# Mutating a nanobody against SUMO

The target is small ubiquitin-related modifier (SUMO): MSDQEAKPSTEDLGDKKEGEYIKLKVIGQDSSEIHFKVKMTTHLKKLKESYCQRQGVPMNSLRFLFEGQRIADNHTPKELGMEEEDVVEVYQEQTGVTQGFRHSTSLEHTEI

The starting binder is a nanobody (VHH): EVQLVESGGGLVQAGGSLRLSCVASGITIVDDYIAWYRQPPGNERDWVATIEDGNTDYADSVKGRFTVSRDNAKNTLYLQMNSLEPEDTATYYCWDGDFDIWGQGTLVTVSS

This is the structural model for those sequences.
């Protein structure tokens, strides 16, 4: 994130530089913290995929929350009102085997 | 720990070919908006090529000579450069436009 060597001119992207970026802190249950700089209009599926790839787990094994709300794949930082330095919390998807708070077979785990 | 790493640069005679690679780690670039840029010595950075999903676009100065491709299984972007000219001498960078991440660059020198 050095602005000297990491900032080639973006004006030459055919007017693609108009998007704003924010830094989000993605915090796992082990208190690990990974920072992602994302475009305000990018679908947060990309953030979730990148986090899951880095952790070596499938997309459907984790749930991502912002201010208590589950982040859907097509949400954007702009739609959710995210700001610089906002926090995304990551939890394991519950199987419903031992906890009554999750259900095992509902399409509910992809909605809400 | 998120990074793009370019490789494949070097010294080549005019009329020759090189293939550059850009390997991503800590993110997936499968469907990302990705571009190649180059910075000639003492000059500003210029856009070279873009790939978004399966769609490619090229600067006029390289059209017909350069080809961008992506290997999703290897999380790698390629730039095939044919019929190289001394004016192609530059440091070549890849850029992920969804995460605003730049590689550190790979130097290509085309001698006449």
């Amino acid at each position: 994130m050095s602005d000297q060597e990491a900032k080639p001119s973006t004006e030459d992207l055919g007017d693609k530089k108009e998007g704003e970026y924010i830094k989000l802190k993605v915090i796992g249950q082990d208190s690990s913290e990974i920072h992602f700089k994302v475009k305000m209009t990018t679908h947060l599926k990309k953030l979730k995929e990148s986090y899951c790839q880095r952790q070596g787990v499938p997309m459907n094994s984790l749930r991502f929350l912002f201010e208590g709300q589950r982040i859907a794949d097509n949400h954007t930082p702009k739609e959710l009102g995210m700001e610089e330095e906002d926090v995304v919390e990551v939890y394991q998807e519950q199987t419903g085997v031992t906890q009554g708070f999750r259900h095992s077979t509902s399409l509910e785990h992809t909605e809400i | 720990e998120v990074q793009l790493v370019e490789s494949g640069g070097g010294l080549v005679q005019a009329g020759g070919s090189l293939r550059l690679s850009c390997v991503a780690s800590g993110i997936t670039i499968v469907d990302d908006y990705i571009a190649w840029y180059r910075q000639p010595p003492g000059n500003e950075r210029d856009w070279v090529a873009t790939i978004e999903d399966g769609n490619t676009d090229y600067a006029d100065s390289v059209k017909g000579r350069f080809t961008v491709s992506r290997d999703n299984a290897k999380n790698t972007l390629y730039l095939q450069m044919n019929s190289l000219e001394p004016e192609d001498t530059a440091t070549y960078y890849c850029w992920d436009g969804d995460f605003d991440i730049w590689g550190q660059g790979t130097l290509v020198t085309v001698s006449s």

The site spans the target's strand residues Y21 and F36 to K39, its helix from K46 to R54, and loop residues including L13 and T42. Below, target residues are always marked as such, and all others are the nanobody's. Numbering runs sequentially along each chain and follows no antibody scheme.

All structures and binding effects are computed, not measured, and may be mistaken. Each trial mutates the parent sequence, meaning the best design so far, and is compared with it.

## Trial 1

Is binding lost with I27L, Y33R and F99I?

Prediction: Yes, binding declines. In the parent sequence, CDR1 residue I27 rests against target S50, Y33 grazes target K16, and CDR3 residue F99 nestles among target F36, V38, K46 and L47. The variant cannot be placed reliably. Isoleucine may fill that largely hydrophobic groove less well than a flat ring, though any of the three mutations could contribute.

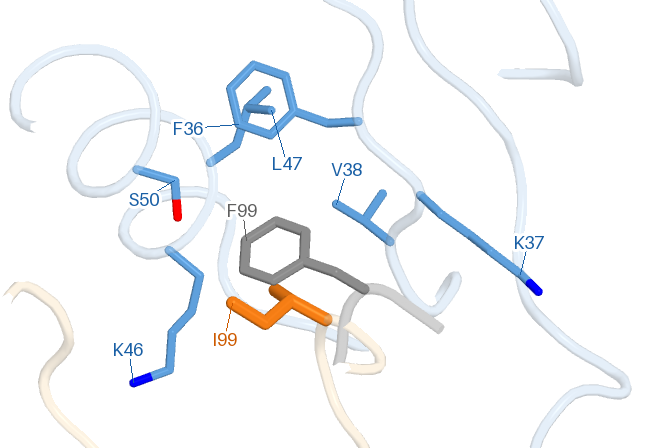
F99I near target F36, V38, K46 and L47, with the old side chain gray, the new one orange and target residues blue. Here and below, any dashes link polar atoms that lie close in one sampled model; some don't hold up in repeat predictions, and the text doesn't count them.

## Trial 2

Suppose V30D and Y33E are introduced. What happens to binding?

Prediction: Binding increases greatly. In CDR1, E33 replaces tyrosine's faint contact with target K16 with a salt bridge to target K39, a plausible source of the gain. Position 30 has no lasting contact before or after. Elsewhere, D98 gains a backbone hydrogen bond to target T42, while D31 and D98 lose interactions with target K46. Both mutations are carried forward.

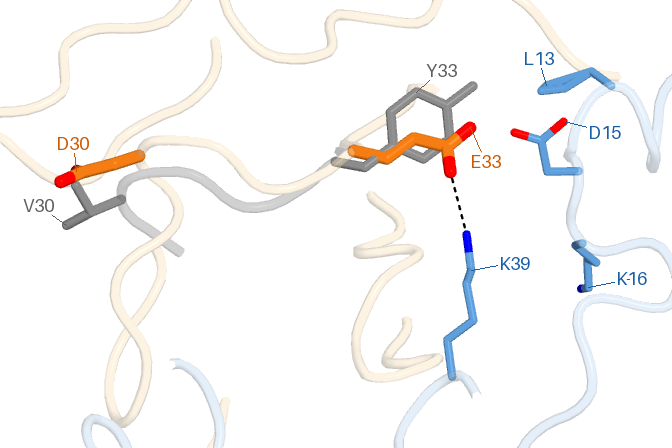
Y33E and V30D, shown with target K16 and K39.

## Trial 3

Do I27V, D31N and F99R impair binding to the target?

Prediction: Yes, binding is severely impaired. Beforehand, I27 makes a backbone hydrogen bond to target Q53, D31 brushes target K46, and F99 occupies the groove. No dependable pose emerges afterward. Burying a charged arginine beside target F36 and L47 is a likely cost.

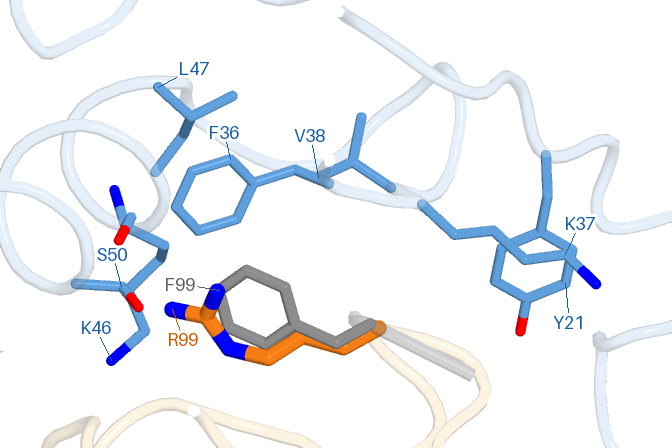
F99R overlaid on the parent's pose, near target F36, V38 and L47.

## Trial 4

Is binding lost with W95E and F99Y?

Prediction: Yes, binding declines sharply. These CDR3 mutations remove the tryptophan lying against target K16 and add a hydroxyl to the ring in the groove. The new contacts are uncertain. The hydroxyl may be hard to bury, or the loop may need tryptophan's bulk.

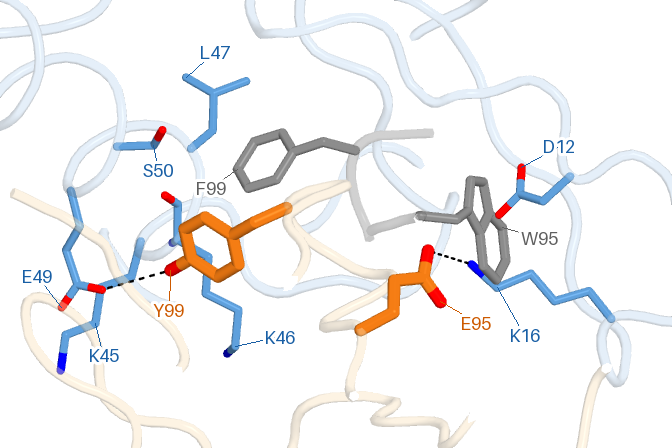
F99Y and W95E, shown with target K16, K46 and L47.

## Trial 5

What happens to binding if G97N and F99L are introduced?

Prediction: Binding decreases greatly, and the model settles on no convincing pose. In the parent sequence, CDR3 residue G97 makes a backbone hydrogen bond to target Y21. Glycine may allow a turn that larger residues strain, while leucine keeps F99's hydrophobicity without its shape.

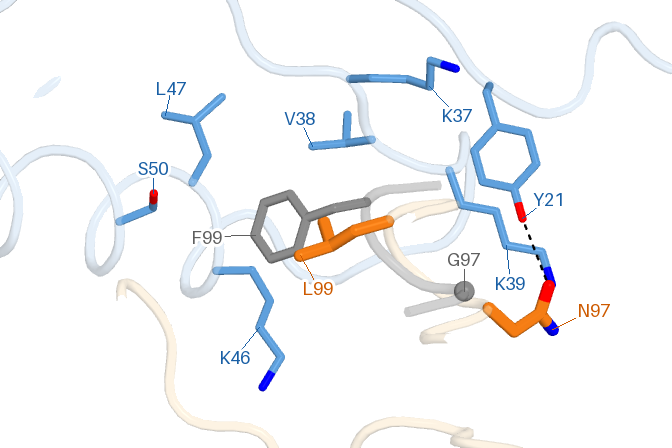
F99L and G97N, shown with target Y21, V38 and L47.

## Trial 6

Do G26Y, D98P and F99S impair binding?

Prediction: Yes, severely. G26 in CDR1 starts with a backbone hydrogen bond to target S50, while D98 in CDR3 pairs backbone to backbone with target K39 and hydrogen-bonds to target T42. The variant's placement is unresolved. Proline lacks an amide hydrogen and could disrupt the pairing, and serine would leave the groove mostly empty.

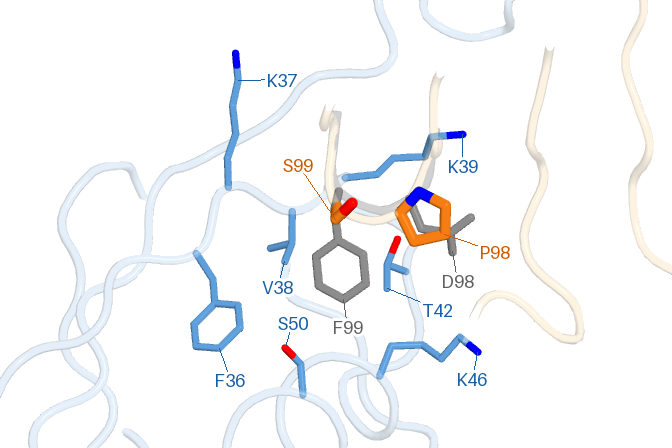
D98P and F99S overlaid on the parent's pose, near target F36, K39 and T42.

## Trial 7

Is binding lost with G26I, D32E and F99K?

Prediction: Yes, binding falls steeply, leaving no trustworthy pose. In the parent sequence, G26 bonds to target S50 and CDR1 residue D32 forms a salt bridge with target K46. Glutamate keeps that negative charge, but lysine at 99 brings a positive one to the hydrophobic groove, probably the harsher change.

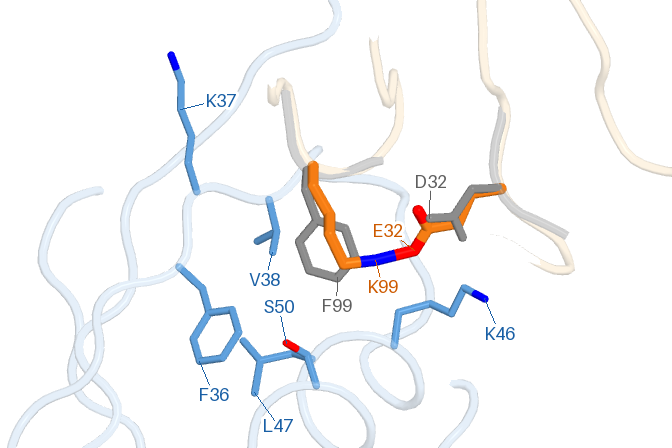
F99K and D32E overlaid on the parent's pose, near target F36, K46 and L47.

## Trial 8

Suppose G26Y and D32N are introduced. What happens to binding?

Prediction: Binding increases. Y26 keeps the backbone hydrogen bond to target S50 and adds packing against target Q53 and R54, whose long side chains offer surface that glycine cannot reach. N32 still lies against target K46 but gives up the salt bridge, which D98 takes over as the pose shifts. Framework Y37 loses its packing on target L13. The added helix contact plausibly explains the gain, and both mutations join the parent sequence.

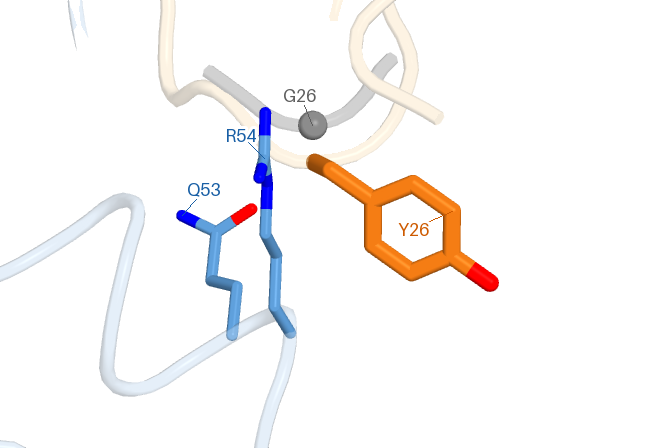
G26Y beside target Q53 and R54.

## Trial 9

Do I27S and W95G impair this nanobody's binding?

Prediction: Yes, binding is greatly impaired, and the variant has no reliable placement. Before mutation, I27 bonds through its backbone to target Q53 and W95 only skims target Y21. These contacts hardly explain so large a loss. Both bulky side chains may instead support the nanobody's own loops.

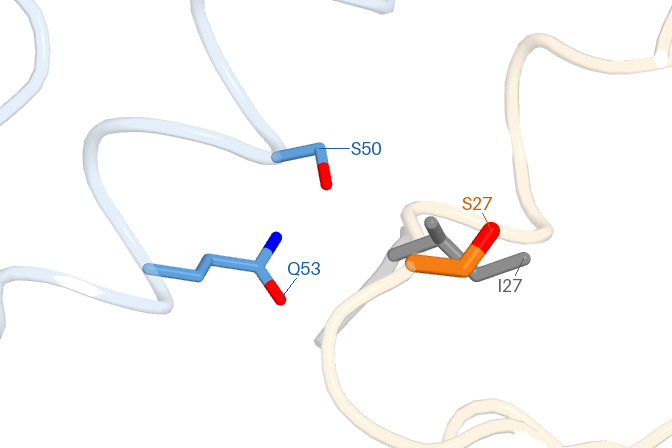
I27S overlaid on the parent's pose, near target S50 and Q53.

## Trial 10

Is binding lost with Y26I and I27L?

Prediction: Yes, binding declines. I26 still meets target Q53 but loses the packing on target R54 and the backbone bond to target S50. In the shifted pose, L27 and T28 both lack the earlier hydrogen bonds to target Q53. CDR1 appears to need particular shapes here as well as hydrophobic bulk.

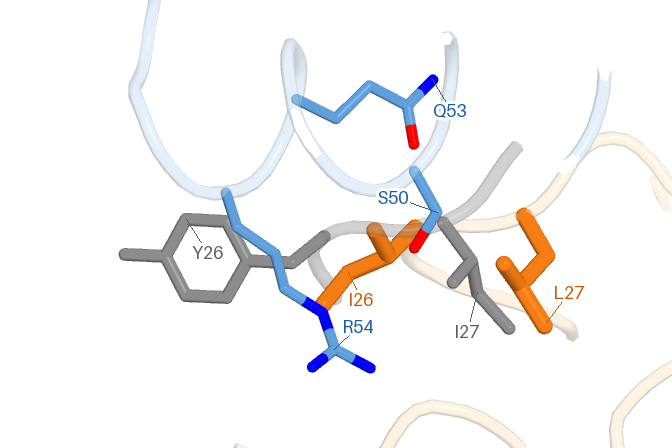
Y26I and I27L beside target S50, Q53 and R54.

## Trial 11

What happens to binding once D31E and F99I are introduced?

Prediction: Binding decreases sharply. In the parent sequence, D31 makes a backbone hydrogen bond to target K46, and F99 presses against target F36, K46 and L47. The new pose is uncertain. D31E preserves charge and F99I also features in trial 1, so suspicion falls on losing the ring.

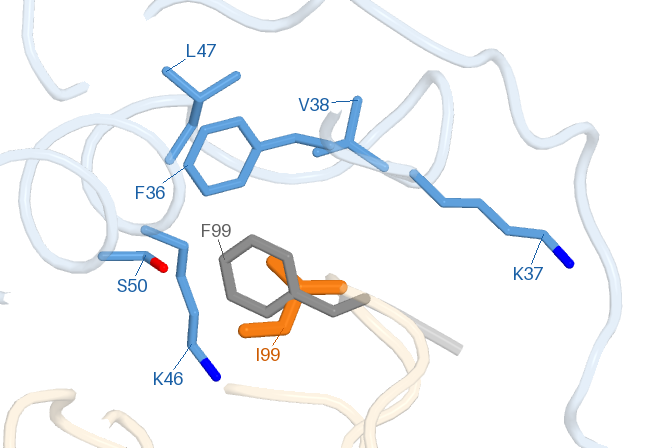
F99I near target F36, K46 and L47.

## Trial 12

Do D98E and F99S impair binding?

Prediction: Yes, binding is heavily impaired, with no clear docking arrangement. D98 engages target K39, T42 and K46 in the parent sequence. Glutamate's extra carbon could misalign those contacts, and a small, polar serine is unlikely to replace F99's packing.

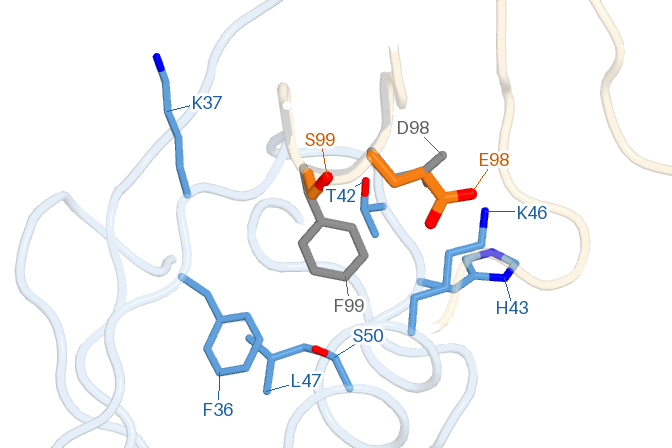
D98E and F99S overlaid on the parent's pose, near target F36, T42 and K46.

## Trial 13

Is binding lost with Y26G and I34M?

Prediction: Yes, binding weakens. Glycine retains the backbone bond to target S50 but forfeits the packing against target Q53 and R54. The pose shifts, and D98 stops packing against target T42. Position 34 in CDR1 has no stable target contact either way, so the result supports a role for the Y26 ring.

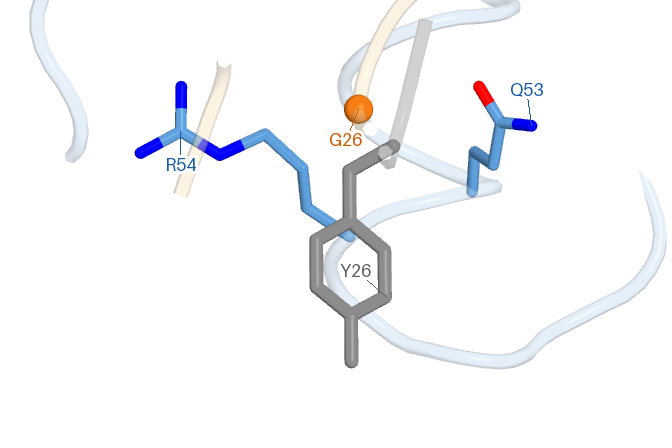
Y26G beside target Q53 and R54.

## Trial 14

Suppose Y26L and N32E are introduced. What happens to binding?

Prediction: Binding stays about the same. L26 keeps the contacts with target S50 and Q53 but loses target R54. Where N32 rests against target K46, E32 only grazes target T42, H43 and K46. The pose shifts and CDR3 residue D96 gains a salt bridge to target K46, perhaps offsetting the losses. Neither mutation is kept.

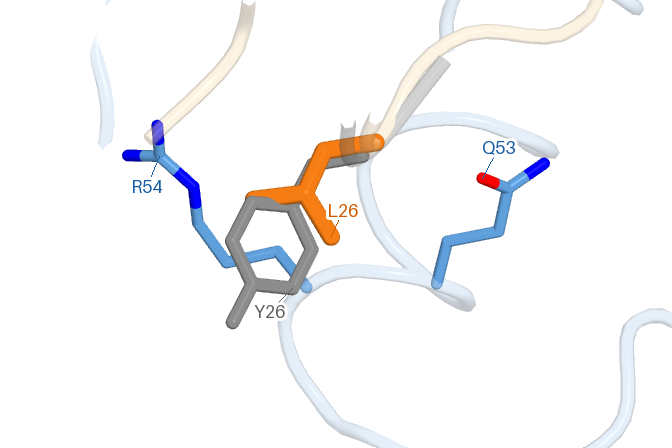
Y26L beside target Q53 and R54.

## Trial 15

Do I34M, D53G and D57N impair binding?

Prediction: No, they improve binding. Position 34 and CDR2 positions 53 and 57 make no persistent target contact before or after, so direct contacts do not explain the gain. As the pose shifts, T28 moves its hydrogen bond from target Q53 to target E49, D30 gains a backbone bond to target K46, and D98 loses its salt bridge to that lysine. All three mutations are carried forward.

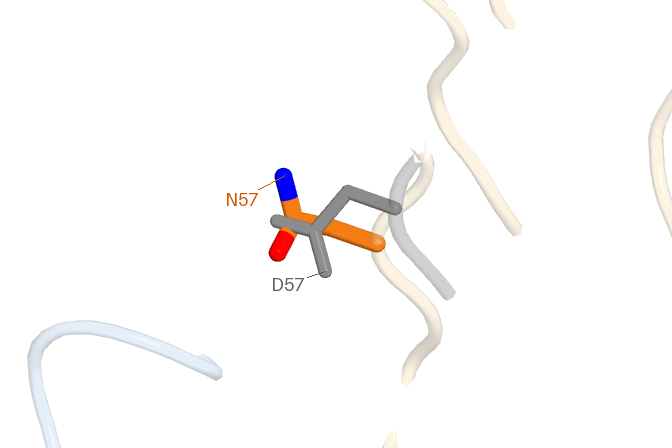
D57N, with no target residue near enough to draw.

## Trial 16

Is binding lost with D98P and F99V?

Prediction: Yes, binding drops steeply, and no credible pose is found. Proline again threatens D98's backbone pairing with target K39 and removes the side chain lying against target T42. Valine is probably too short to match F99's reach to target F36, K46 and L47.

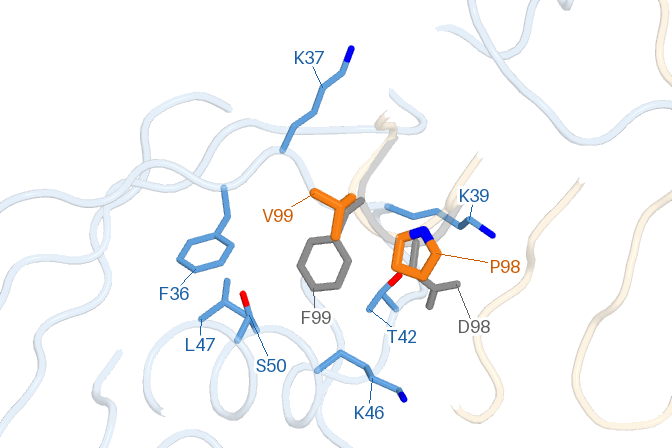
F99V and D98P overlaid on the parent's pose, near target F36, K39 and T42.

## Trial 17

What happens to binding with W95M and F99A?

Prediction: Binding decreases greatly, and the new contacts cannot be assigned. W95 has only a glancing contact with target Y21, whereas F99 fills the groove. Trimming F99 to a methyl group likely leaves a cavity, although losing W95 may also unsettle CDR3.

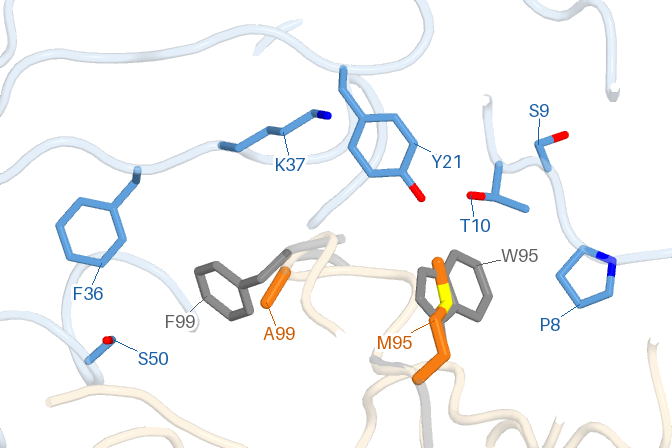
F99A and W95M overlaid on the parent's pose, near target Y21, F36 and K37.

## Trial 18

Do I27W and G97R impair binding?

Prediction: Yes, severely, despite added contacts. W27 turns faint contacts into packing on target S50 and a backbone bond to target Q53. R97 keeps the backbone bond to target Y21, bonds to the backbone of target D15 and forms a salt bridge with target E20, while D31 gains one with target K46.

However, R97 also sits near the like charge of target K39, and the shifted pose loses the hydrogen bonds from D30 to target K46 and from D98 to target T42. Repulsion and displacement may outweigh the additions.

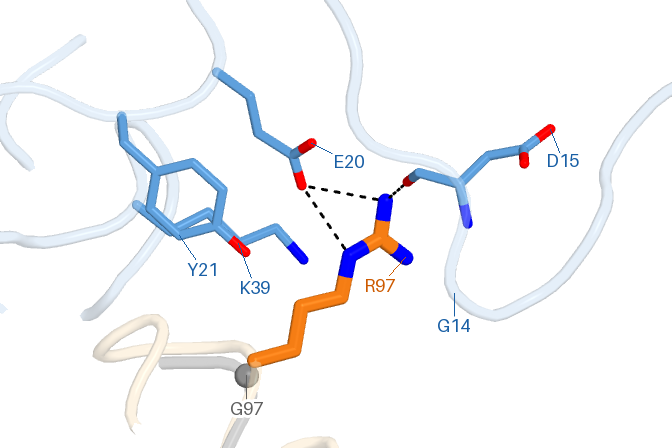
G97R among target D15, E20, Y21 and K39.

## What this target wants from a binder

The best design comes from trial 15 and is predicted to bind far better than the start. It carries G26Y, V30D, D32N, Y33E, I34M, D53G and D57N.

Its sequence is: EVQLVESGGGLVQAGGSLRLSCVASYITIDDNEMAWYRQPPGNERDWVATIEGGNTNYADSVKGRFTVSRDNAKNTLYLQMNSLEPEDTATYYCWDGDFDIWGQGTLVTVSS

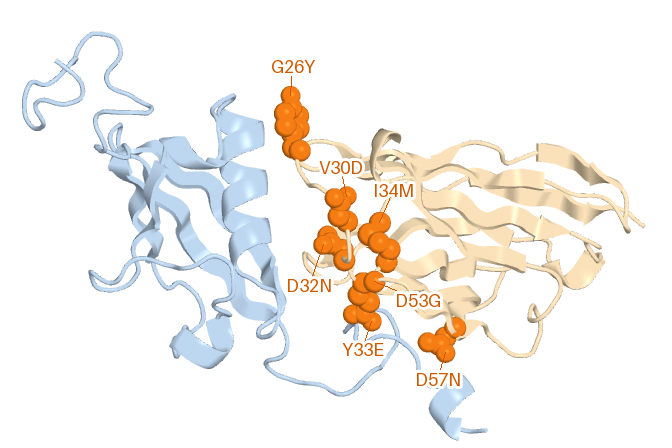
The final complex, with the target pale blue, the binder pale orange and side chains that differ from the start as orange spheres.

In CDR3, the predictions favor phenylalanine at 99, filling the groove by target F36, K46 and L47. Every variant replacing it fares worse, although each also carries other mutations. Around it they favor glycine at 97, bonding to target Y21, and aspartate at 98, engaging target K39 and T42. D100 forms a salt bridge with target K37, and framework Y37, R45 and W102 cover target L13, but these four positions are untested.

In CDR1, the predictions favor tyrosine at 26 against target Q53 and R54, with leucine comparable when paired with E32. They also favor an acidic residue at 33 facing target K39. Polar T28, D30 and N32 hydrogen-bond to target K46, and position 32 need not be charged.

The predictions argue against charged, small or aliphatic residues at 99, and even tyrosine has no support there. They also disfavor variants with proline at 98, larger residues at 97, or replacements for I27 or W95, though none of these is tested alone. Added contacts do not guarantee better predicted binding: the designs that improve all leave CDR3's sequence intact.